The starting design is a nanobody that sits against strands and loops of the large ribosomal subunit protein bL25 from Actinomycetes. Every structure here is computed, and every verdict on binding is a prediction drawn from a modeled interface, not a measurement.

Target sequence: MSDENRLVAAVRTEFGKGAARRARRDGQVPAVLYGHGEDPRHLNVPSREFAAILRAHGTNAVLTLDIDGKEQVALTKSVVVHPIRNYIEHADLLVIKKGEKVTVDVPVVVTGEAASGTLVAQDAATVSLEADALHIPEQIEVSVEGLEVGTQILANQLELPKGATLQADEELLIVNVVAAPTAADLEEETGEAEGETAAAPAEEGAES

Starting nanobody: EVQLVESGGGLVQAGGSLRLSCVASGITISDYLMAWYRQPPGNERDWVATIHEDYTSYADSVKGRFTVSRDNAKNTLYLQMNSLEPEDTATYYCWDHRDEIWGQGTLVTVSS

In silico complex, binder last:
């Protein structure tokens, strides 16, 4: 395997809704390649292979595009997925060069097991970082190993790879470790909705 | 539905300036790669300028004379054209690369 994330791309010669639908029917994704002062180029990329790369490396995947025998490195900036049928409708691909910095949303992955009796609530699924376009982290791992109820992890506490800088609010809540519901808590919650007989009459009893 | 409406065209003398507008509806232009194209009389449509987020680019023939910009609050794309030449005479179109939608165009005529 000489080049990971390699896609053979064809320059599109037909445009419009009909041409785009035909491309998708033929297993292609319409894409636009832009950046570095050049005319945007309209491409078709193979849908199955592109989807596999996105599953393996996330929606910020760096691609090596083969366009008419010439290689072009690009960052996946935006992917539009059909909300009902879940196929890739369109992609925006940014031409990148060595040493270029970009701002991207990077997934946050929780690892480890918190203390017994806890529930880990992840409030942010991604965090915005500025990083070298060729060294974008695929994910940021956050360990909750052994953390107790009441522990919070904020964006400024994330371990970022060398060269990446936080672009999100430093106090953004990433993870909150809370007490797991007990059987008593579940019984109380259910009972309060239906069987409460306290001085605050249930809507049913008070009405009679 | 996506709709793009260009305006601001007209007759201008060589060396003059003109600002074109493209008002968008059905999309939020700050999320989209947008472009200006132009079609000289009897010729094919040519790319002029592209804008996406903080990135802009221009065709060589207009570099230094034209500036693409946008006002996200008004959902409007602009093309500022300075030092106009007779070769800039064309119908100018706003283009949404994702939806592949054109506006109706606005005619610019540059007299010598």
């Amino acid at each position: 395997m000489s080049d990971e994330n390699r896609l053979v791309a064809a320059v599109r010669t037909e445009f419009g809704k009909g041409a785009a639908r035909r491309a998708r029917r033929d297993g292609q994704v319409p894409a636009v390649l832009y950046g570095h002062g050049e005319d945007p180029r309209h491409l078709n990329v193979p849908s199955r292979e592109f989807a596999a790369i996105l599953r393996a490396h996330g929606t910020n995947a760096v691609l090596t595009l083969d366009i008419d025998g010439k290689e072009q490195v690009a960052l996946t900036k935006s992917v539009v997925v059909h909300p009902i049928r879940n196929y890739i409708e369109h992609a925006d691909l940014l031409v990148i060069k060595k040493g270029e910095k970009v701002t991207v949303d990077v997934p946050v992955v929780v690892t480890g097991e918190a203390a017994s009796g806890t529930l880990v609530a992840q409030d942010a699924a991604t965090v915005s970082l500025e990083a070298d376009a060729l060294h974008i982290p695929e994910q940021i791992e956050v360990s909750v190993e052994g953390l107790e109820v009441g522990t919070q992890i904020l964006a400024n506490q994330l371990e970022l790879p060398k060269g990446a800088t936080l672009q999100a609010d430093e106090e953004l809540l990433i993870v909150n470790v809370v007490a797991a519901p007990t059987a008593a808590d579940l019984e109380e919650e259910t009972g309060e909705a239906e069987g409460e007989t306290a001085a605050a009459p249930a809507e049913e009893g008070a009405e009679s | 539905e996506v709709q793009l409406v260009e305006s601001g065209g007209g007759l201008v003398q060589a060396g003059g300036s003109l600002r074109l507008s493209c008002v968008a509806s059905g999309i939020t232009i700050s999320d989209y790669l947008m472009a200006w194209y132009r079609q000289p009389p009897g010729n094919e449509r040519d790319w002029v300028a592209t804008i996406h987020e903080d990135y802009t680019s221009y065709a060589d023939s207009v570099k230094g004379r034209f500036t693409v910009s946008r006002d996200n609050a008004k959902n409007t794309l602009y093309l500022q054209m300075n030092s106009l030449e007779p070769e800039d005479t064309a119908t100018y179109y706003c283009w949404d690369h994702r939806d592949e939608i054109w506006g109706q165009g606005t005619l610019v005529t540059v007299s010598s």

Numbering runs sequentially along each chain, not by an antibody scheme. The binder's CDR1 rests Leu33 on target Val32 and Tyr34, while framework Trp47 covers the target loop from Glu38 to Pro40. CDR2 meets target Tyr34 through Gly37, Pro40 and Lys77, and CDR3 reaches Arg12, Gly16, His42 and Val80. All mutations are in the binder.

The first round makes p.Glu53Asp + p.His97Tyr. Glu53 in CDR2 forms a salt bridge with target Lys77, and His97 in CDR3 lies against target His42 and hydrogen-bonds to it. Compared with the starting design, is predicted binding improved?

Yes, predicted binding improves, and this becomes the running best. Asp53 only grazes Lys77, but Tyr97 spreads over target Val32, Pro40 and His42, and its backbone hydrogen-bonds to His90. The larger ring may cover this partly nonpolar patch better, though neither mutation is tested alone.

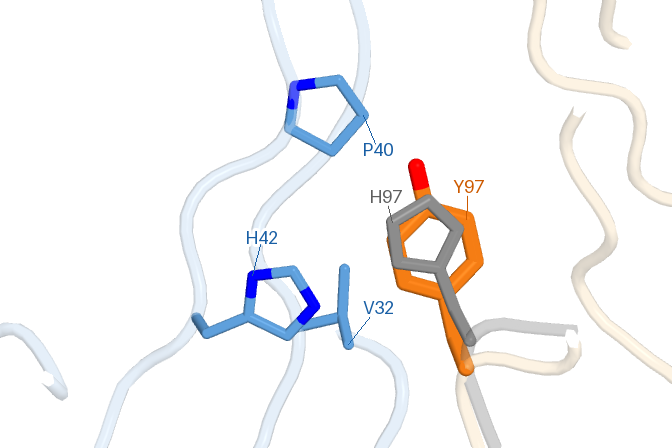
The p.His97Tyr site, with the old side chain gray, the new one orange, and target Val32, Pro40 and His42 blue. Only one of the repeated predictions is pictured each time, with dashes for its possible hydrogen bonds; the text follows the consensus of the predictions, so the two can differ.

Leu33 in CDR1 now touches target Val32, Tyr34 and Asp92. In which direction, if any, does p.Leu33Val move predicted binding?

There is no real movement in the prediction, so the running best stays. Valine reaches the same residues, suggesting that a slightly smaller branched side chain suffices. Binder His52 gains a hydrogen bond to target Tyr34, and binder Trp95 gains one and some packing with His42, to no evident benefit.

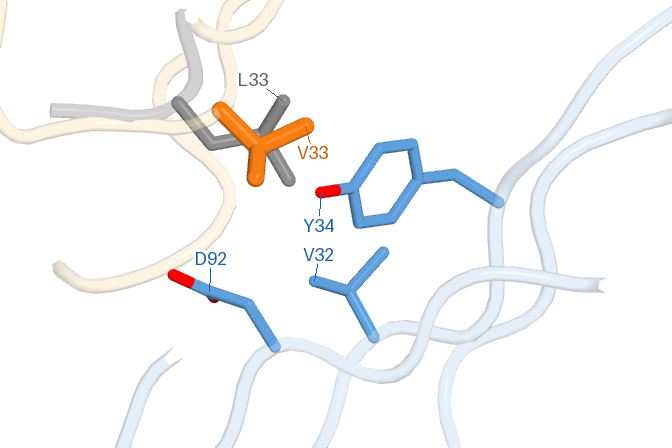
The p.Leu33Val site with target Val32, Tyr34 and Asp92.

In CDR3, Arg98 lies along target Val80 and His90 and pairs with Asp92. Glu100 forms a salt bridge with target Arg12 and both touches Gly16 and hydrogen-bonds to its backbone. Does p.Arg98Ile + p.Glu100Ser make a weaker binder in the model?

Yes, a far weaker one, and the model cannot place it reliably. Removing both charges probably costs CDR3 its anchoring, but their shares cannot be separated.

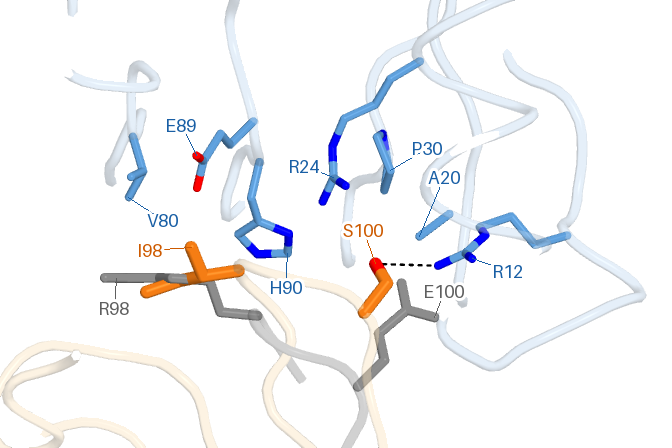
The p.Arg98Ile + p.Glu100Ser sites, with target residues including Arg12, Val80 and His90.

How does p.Glu100Ala, which changes only the partner of target Arg12 and Gly16, look for binding?

Poor: predicted binding deteriorates. Alanine merely brushes target Phe15 and Gly16. A methyl group can form neither the salt bridge nor the hydrogen bond, which likely explains the loss.

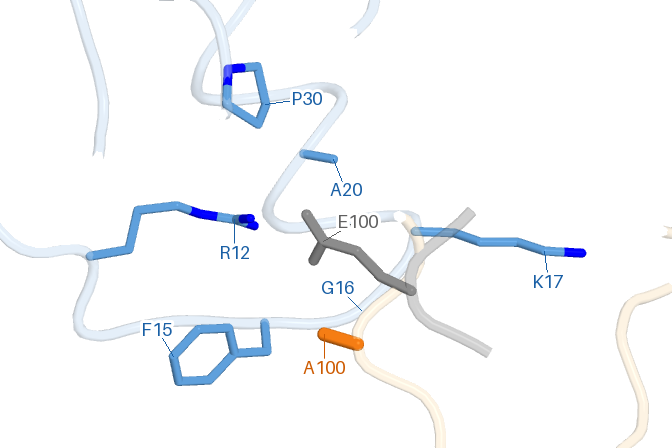
The p.Glu100Ala site, with target residues including Arg12, Phe15 and Gly16.

In CDR2, Tyr55 rests on target Tyr34 and Gly35, while Ser57 just reaches Gly37. Does p.Tyr55Ile + p.Ser57Arg leave predicted binding intact?

No, it severely impairs predicted binding, and no dependable pose emerges. Isoleucine may fit the loop less well than a flat ring, or arginine may crowd it.

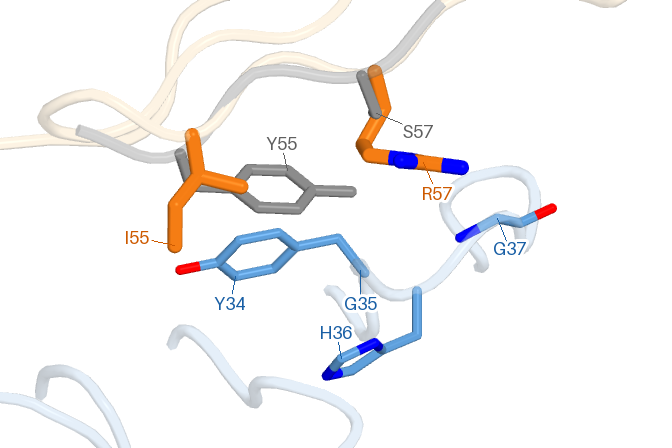
The p.Tyr55Ile + p.Ser57Arg sites with target Tyr34, Gly35, His36 and Gly37.

The mutation p.Glu100Asp shortens the acid that meets target Arg12 and Gly16. Is predicted binding better than in the running best?

No, it declines sharply, leaving the placement uncertain. Charge alone seems insufficient, and glutamate's reach probably matters too. The contacts do not explain why aspartate fares worse than alanine.

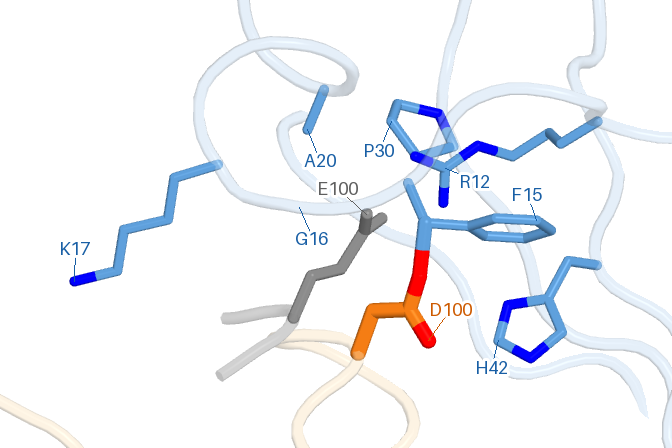
The p.Glu100Asp site, with target residues including Arg12, Gly16 and His42.

Ser57 skims target Gly37, and Tyr97 covers Val32, Pro40 and His42, with a backbone hydrogen bond to His90. Which way does predicted binding go with p.Ser57Leu + p.Tyr97Glu?

Steeply downward, with no trustworthy pose predicted. A carboxylate is probably a poor substitute for a ring against valine and proline, although the bulk of Leu57 could also contribute.

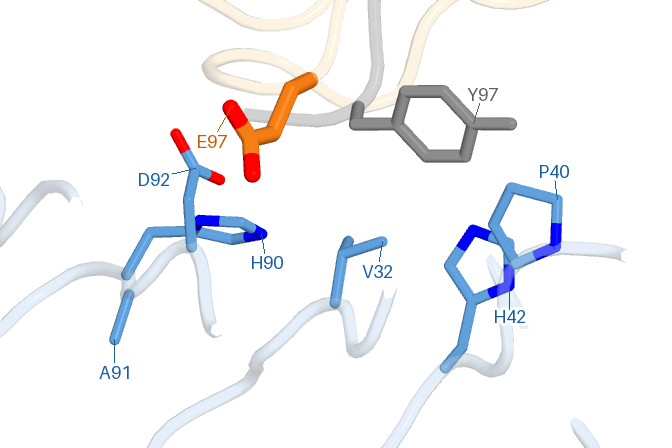
The p.Tyr97Glu site, with the variant laid onto the earlier design's pose, near target Val32, Pro40 and His42.

Trp95 in CDR3 makes only glancing contact with target His42. Is p.Trp95Tyr expected to weaken binding?

Not weaker; far stronger, in fact, by prediction, and it becomes the running best. Tyr95 both lies against His42 and hydrogen-bonds to it. Binder Glu100 also settles against His42, while Leu33 loses target Asp92. The smaller ring and its hydroxyl may fit this histidine better than the bulky indole does.

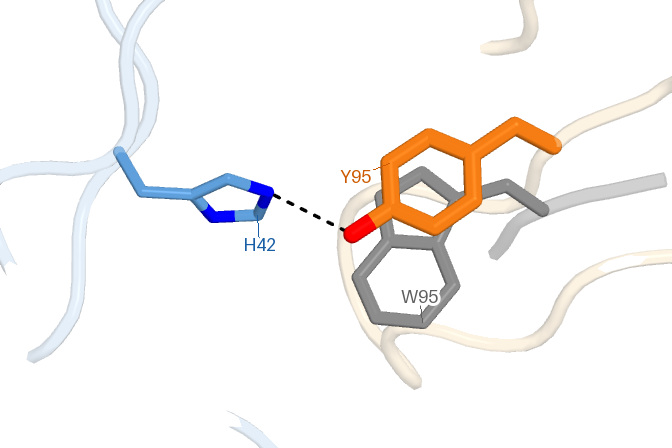
The p.Trp95Tyr site with target His42.

Tyr55 covers target Tyr34 and Gly35 and hydrogen-bonds to the His36 backbone, while Tyr95 holds His42. How does p.Tyr55Gln + p.Tyr95Phe look?

Very poor, with a large fall in predicted binding. Gln55 makes only faint contacts, including target Tyr34 and Lys77, and Phe95 keeps its packing but cannot hydrogen-bond. Binder Thr50 and Glu100 also lose Pro40 and His42, respectively. Either tyrosine could account for the damage.

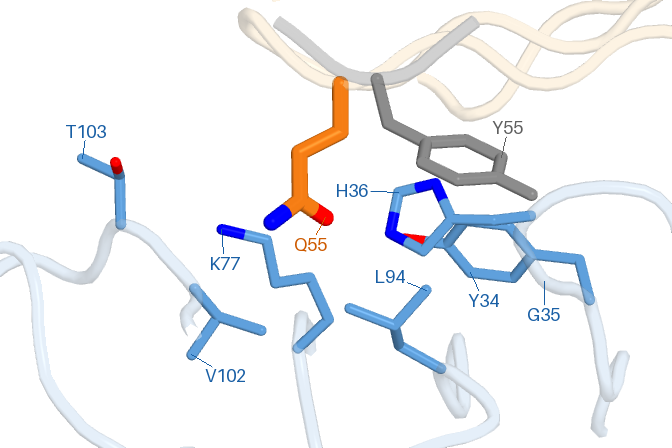
The p.Tyr55Gln site, with target residues including Tyr34, Gly35, His36 and Lys77.

His52 in CDR2 touches target Tyr34 and Asp92, hydrogen-bonding to the latter, and Ser57 remains at the edge of Gly37. Does predicted binding survive p.His52Phe + p.Ser57Gly?

Yes, and it improves, so both mutations join the running best. Phe52 gives up the hydrogen bond but contacts Tyr34, Ser78 and Asp92, while Gly57 stays peripheral. Binder Leu33 regains Asp92, and Asp53 forms a salt bridge with target Lys77. Better ring packing or added loop flexibility could be responsible.

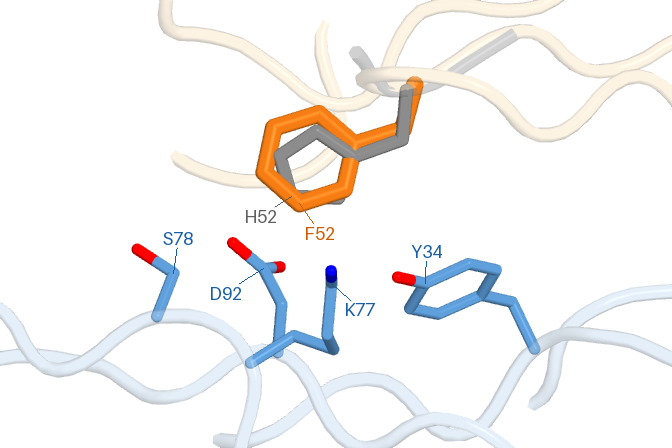
The p.His52Phe site with target Tyr34, Lys77, Ser78 and Asp92.

Thr50 in CDR2 sits against target Pro40. Does p.Thr50His improve on the running best in predicted binding?

No, predicted binding declines. His50 reaches target Tyr34 as well as Pro40, but binder Tyr55 loses its hydrogen bond to the Gly37 backbone, and Leu33 shifts from Asp92 to Val32. The larger side chain may nudge its neighbors out of place.

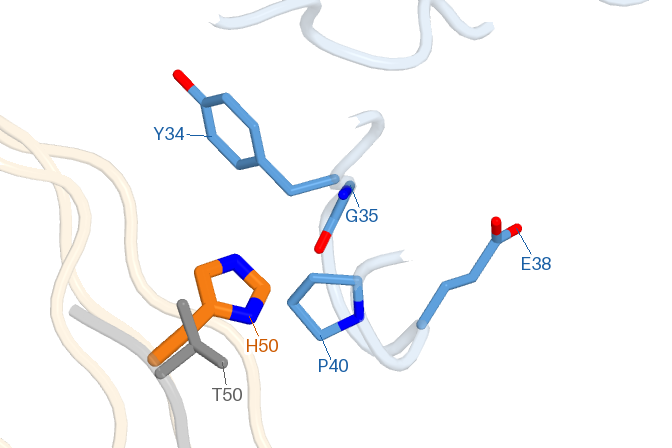
The p.Thr50His site with target Tyr34, Gly35, Glu38 and Pro40.

Asp53 pairs with target Lys77, and Tyr95 touches and hydrogen-bonds to His42. What direction does predicted binding take with p.Asp53Thr + p.Tyr95Phe?

Downward: it deteriorates. Thr53 has no lasting target contact, and Phe95 keeps only its packing. Binder Phe52 also leaves Tyr34 and Asp92, and Thr50 leaves Pro40. Losing either polar link might loosen the interface.

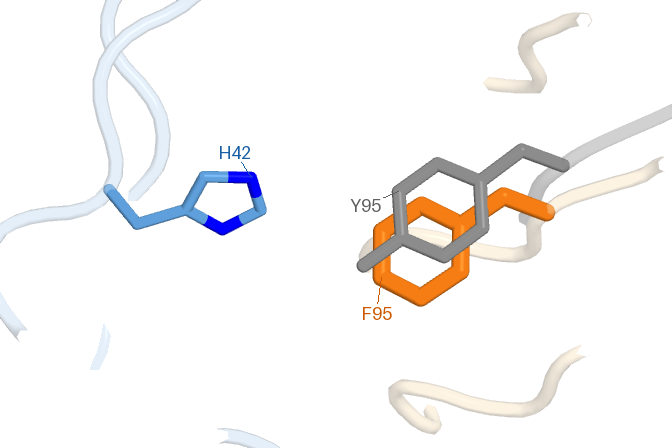
The p.Tyr95Phe site with target His42.

Tyr97 spans target Val32, Pro40 and His42. Is the binder predicted to be weaker with p.Tyr97Phe?

Not weaker, just about equivalent, and the running best keeps its tyrosine. Phenylalanine covers the same residues, so the ring appears to matter more here than the hydroxyl.

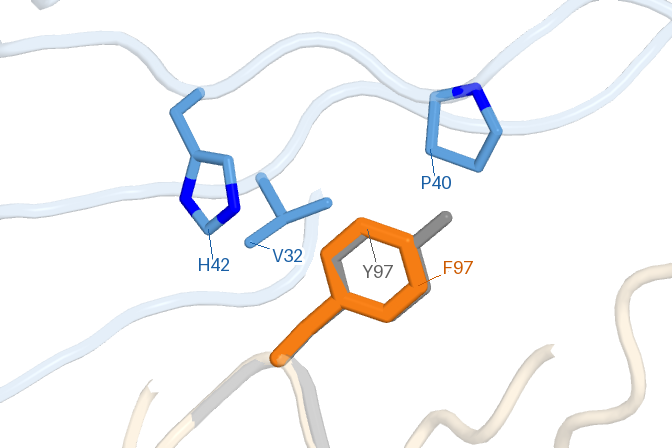
The p.Tyr97Phe site with target Val32, Pro40 and His42.

Tyr55 lies over target Tyr34 and Gly35 and hydrogen-bonds to the Gly37 backbone, while Arg98 contacts Val80 and His90. How does p.Tyr55Thr + p.Arg98Ile look for binding?

Very poor: predicted binding drops a long way. Ile98 retains those contacts, but Thr55 scarcely reaches Tyr34, and binder Glu100 slips off target Phe15 and His42. This points toward the lost tyrosine without clearing Ile98.

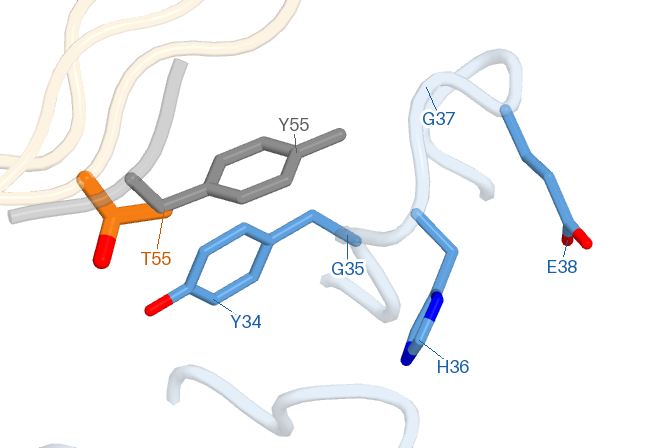
The p.Tyr55Thr site with the target stretch from Tyr34 to Glu38.

Tyr58 in CDR2 lightly touches target Gly37, and Tyr95 is still against His42, hydrogen-bonded to it. Does p.Tyr58Phe + p.Tyr95Trp leave predicted binding intact?

No, it impairs predicted binding. Phe58 stays marginal, while Trp95 hydrogen-bonds to His42 without lying snugly against it, and binder Thr50 and Phe52 lose contacts. This fits the earlier preference for tyrosine at 95, though Phe58 may play a part.

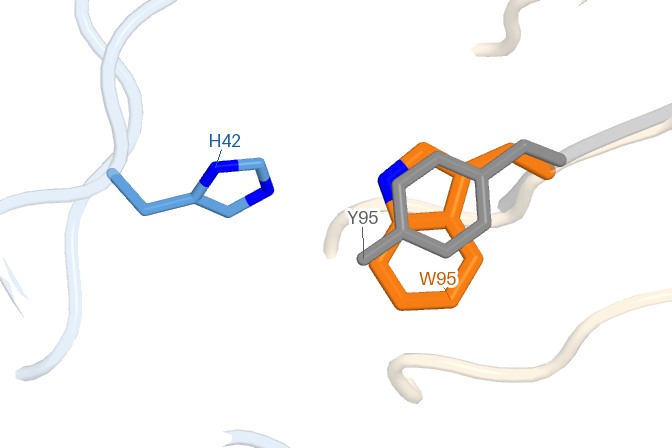
The p.Tyr95Trp site with target His42.

Leu33 touches target Tyr34 and Asp92, and Tyr55 holds the stretch from Tyr34 to Gly37. Does p.Leu33Ala + p.Tyr55Phe raise predicted binding above the running best?

No, it falls far below. Ala33 keeps only Tyr34. Phe55 contacts target Tyr34, Gly35 and Leu94 but lacks the hydroxyl to bond with Gly37. New contacts elsewhere, including a hydrogen bond from binder Asp54 to target Thr103, suggest a shifted fit that does not make up the loss.

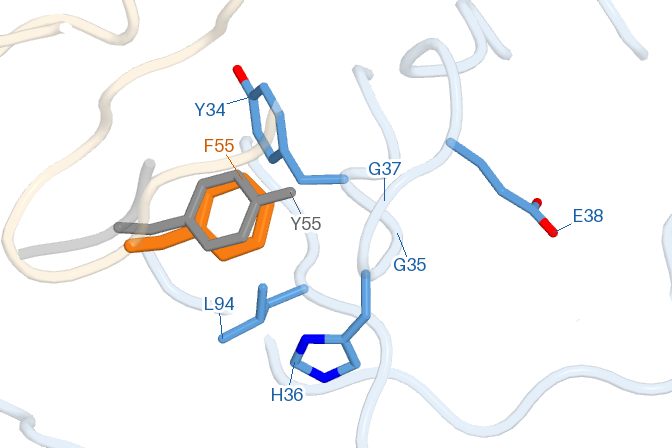
The p.Tyr55Phe site, with target residues including Tyr34, Gly35, Gly37 and Leu94.

With Leu33 again starting against target Tyr34 and Asp92, and Tyr55 against Tyr34, Gly35 and Gly37, which way does p.Leu33Phe + p.Tyr55Phe send predicted binding?

Far downward, and the model finds no convincing placement. Phe33 may be too bulky, and the hydroxyl at 55 is again missing. Neither effect is isolated.

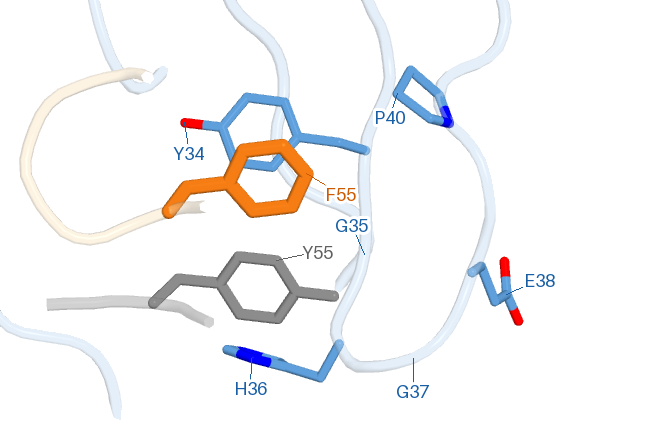
The p.Tyr55Phe site, with target residues including Tyr34, Gly35, Gly37 and Pro40.

The best design overall carries p.His52Phe + p.Glu53Asp + p.Ser57Gly + p.Trp95Tyr + p.His97Tyr. It is predicted to bind far better than the starting design, with a confidently modeled interface.

Final nanobody: EVQLVESGGGLVQAGGSLRLSCVASGITISDYLMAWYRQPPGNERDWVATIFDDYTGYADSVKGRFTVSRDNAKNTLYLQMNSLEPEDTATYYCYDYRDEIWGQGTLVTVSS

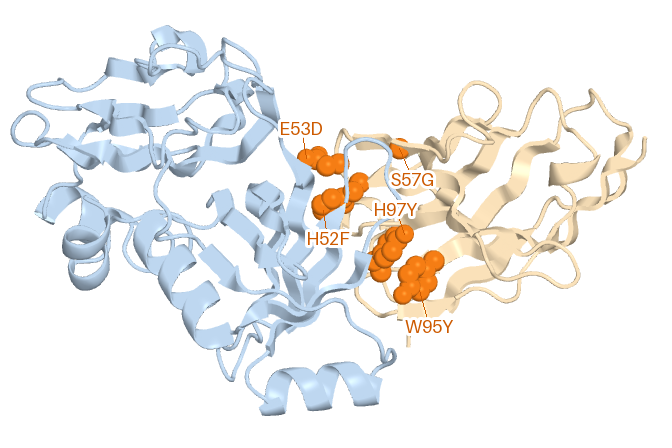
The whole final complex, with the target pale blue, the binder pale orange, and side chains that differ from the start as orange spheres.

Against this target, the predictions favor aromatic coverage with well-placed polar links. In CDR3, they favor tyrosine at 95 to touch and hydrogen-bond to target His42, tyrosine or phenylalanine at 97 over Val32 and Pro40, and full-length glutamate at 100 for Arg12 and the Gly16 backbone. In CDR2, they favor Phe52 near target Tyr34, Asp53 opposite Lys77, Tyr55 along the Tyr34 to Gly37 stretch, and a small residue at 57, although that evidence comes from paired mutations. Leucine or valine suits binder position 33. Arg98 remains against target Val80 and His90, and Trp47, never varied, covers Gly37 to Pro40.

The predictions most clearly disfavor shortening Glu100, putting histidine at 50, or keeping tryptophan at 95. Every pair that replaces Tyr55 or Arg98, enlarges residue 57, or puts an acid at 97 also fares much worse in the model, so those changes are best avoided even though their individual costs are unknown.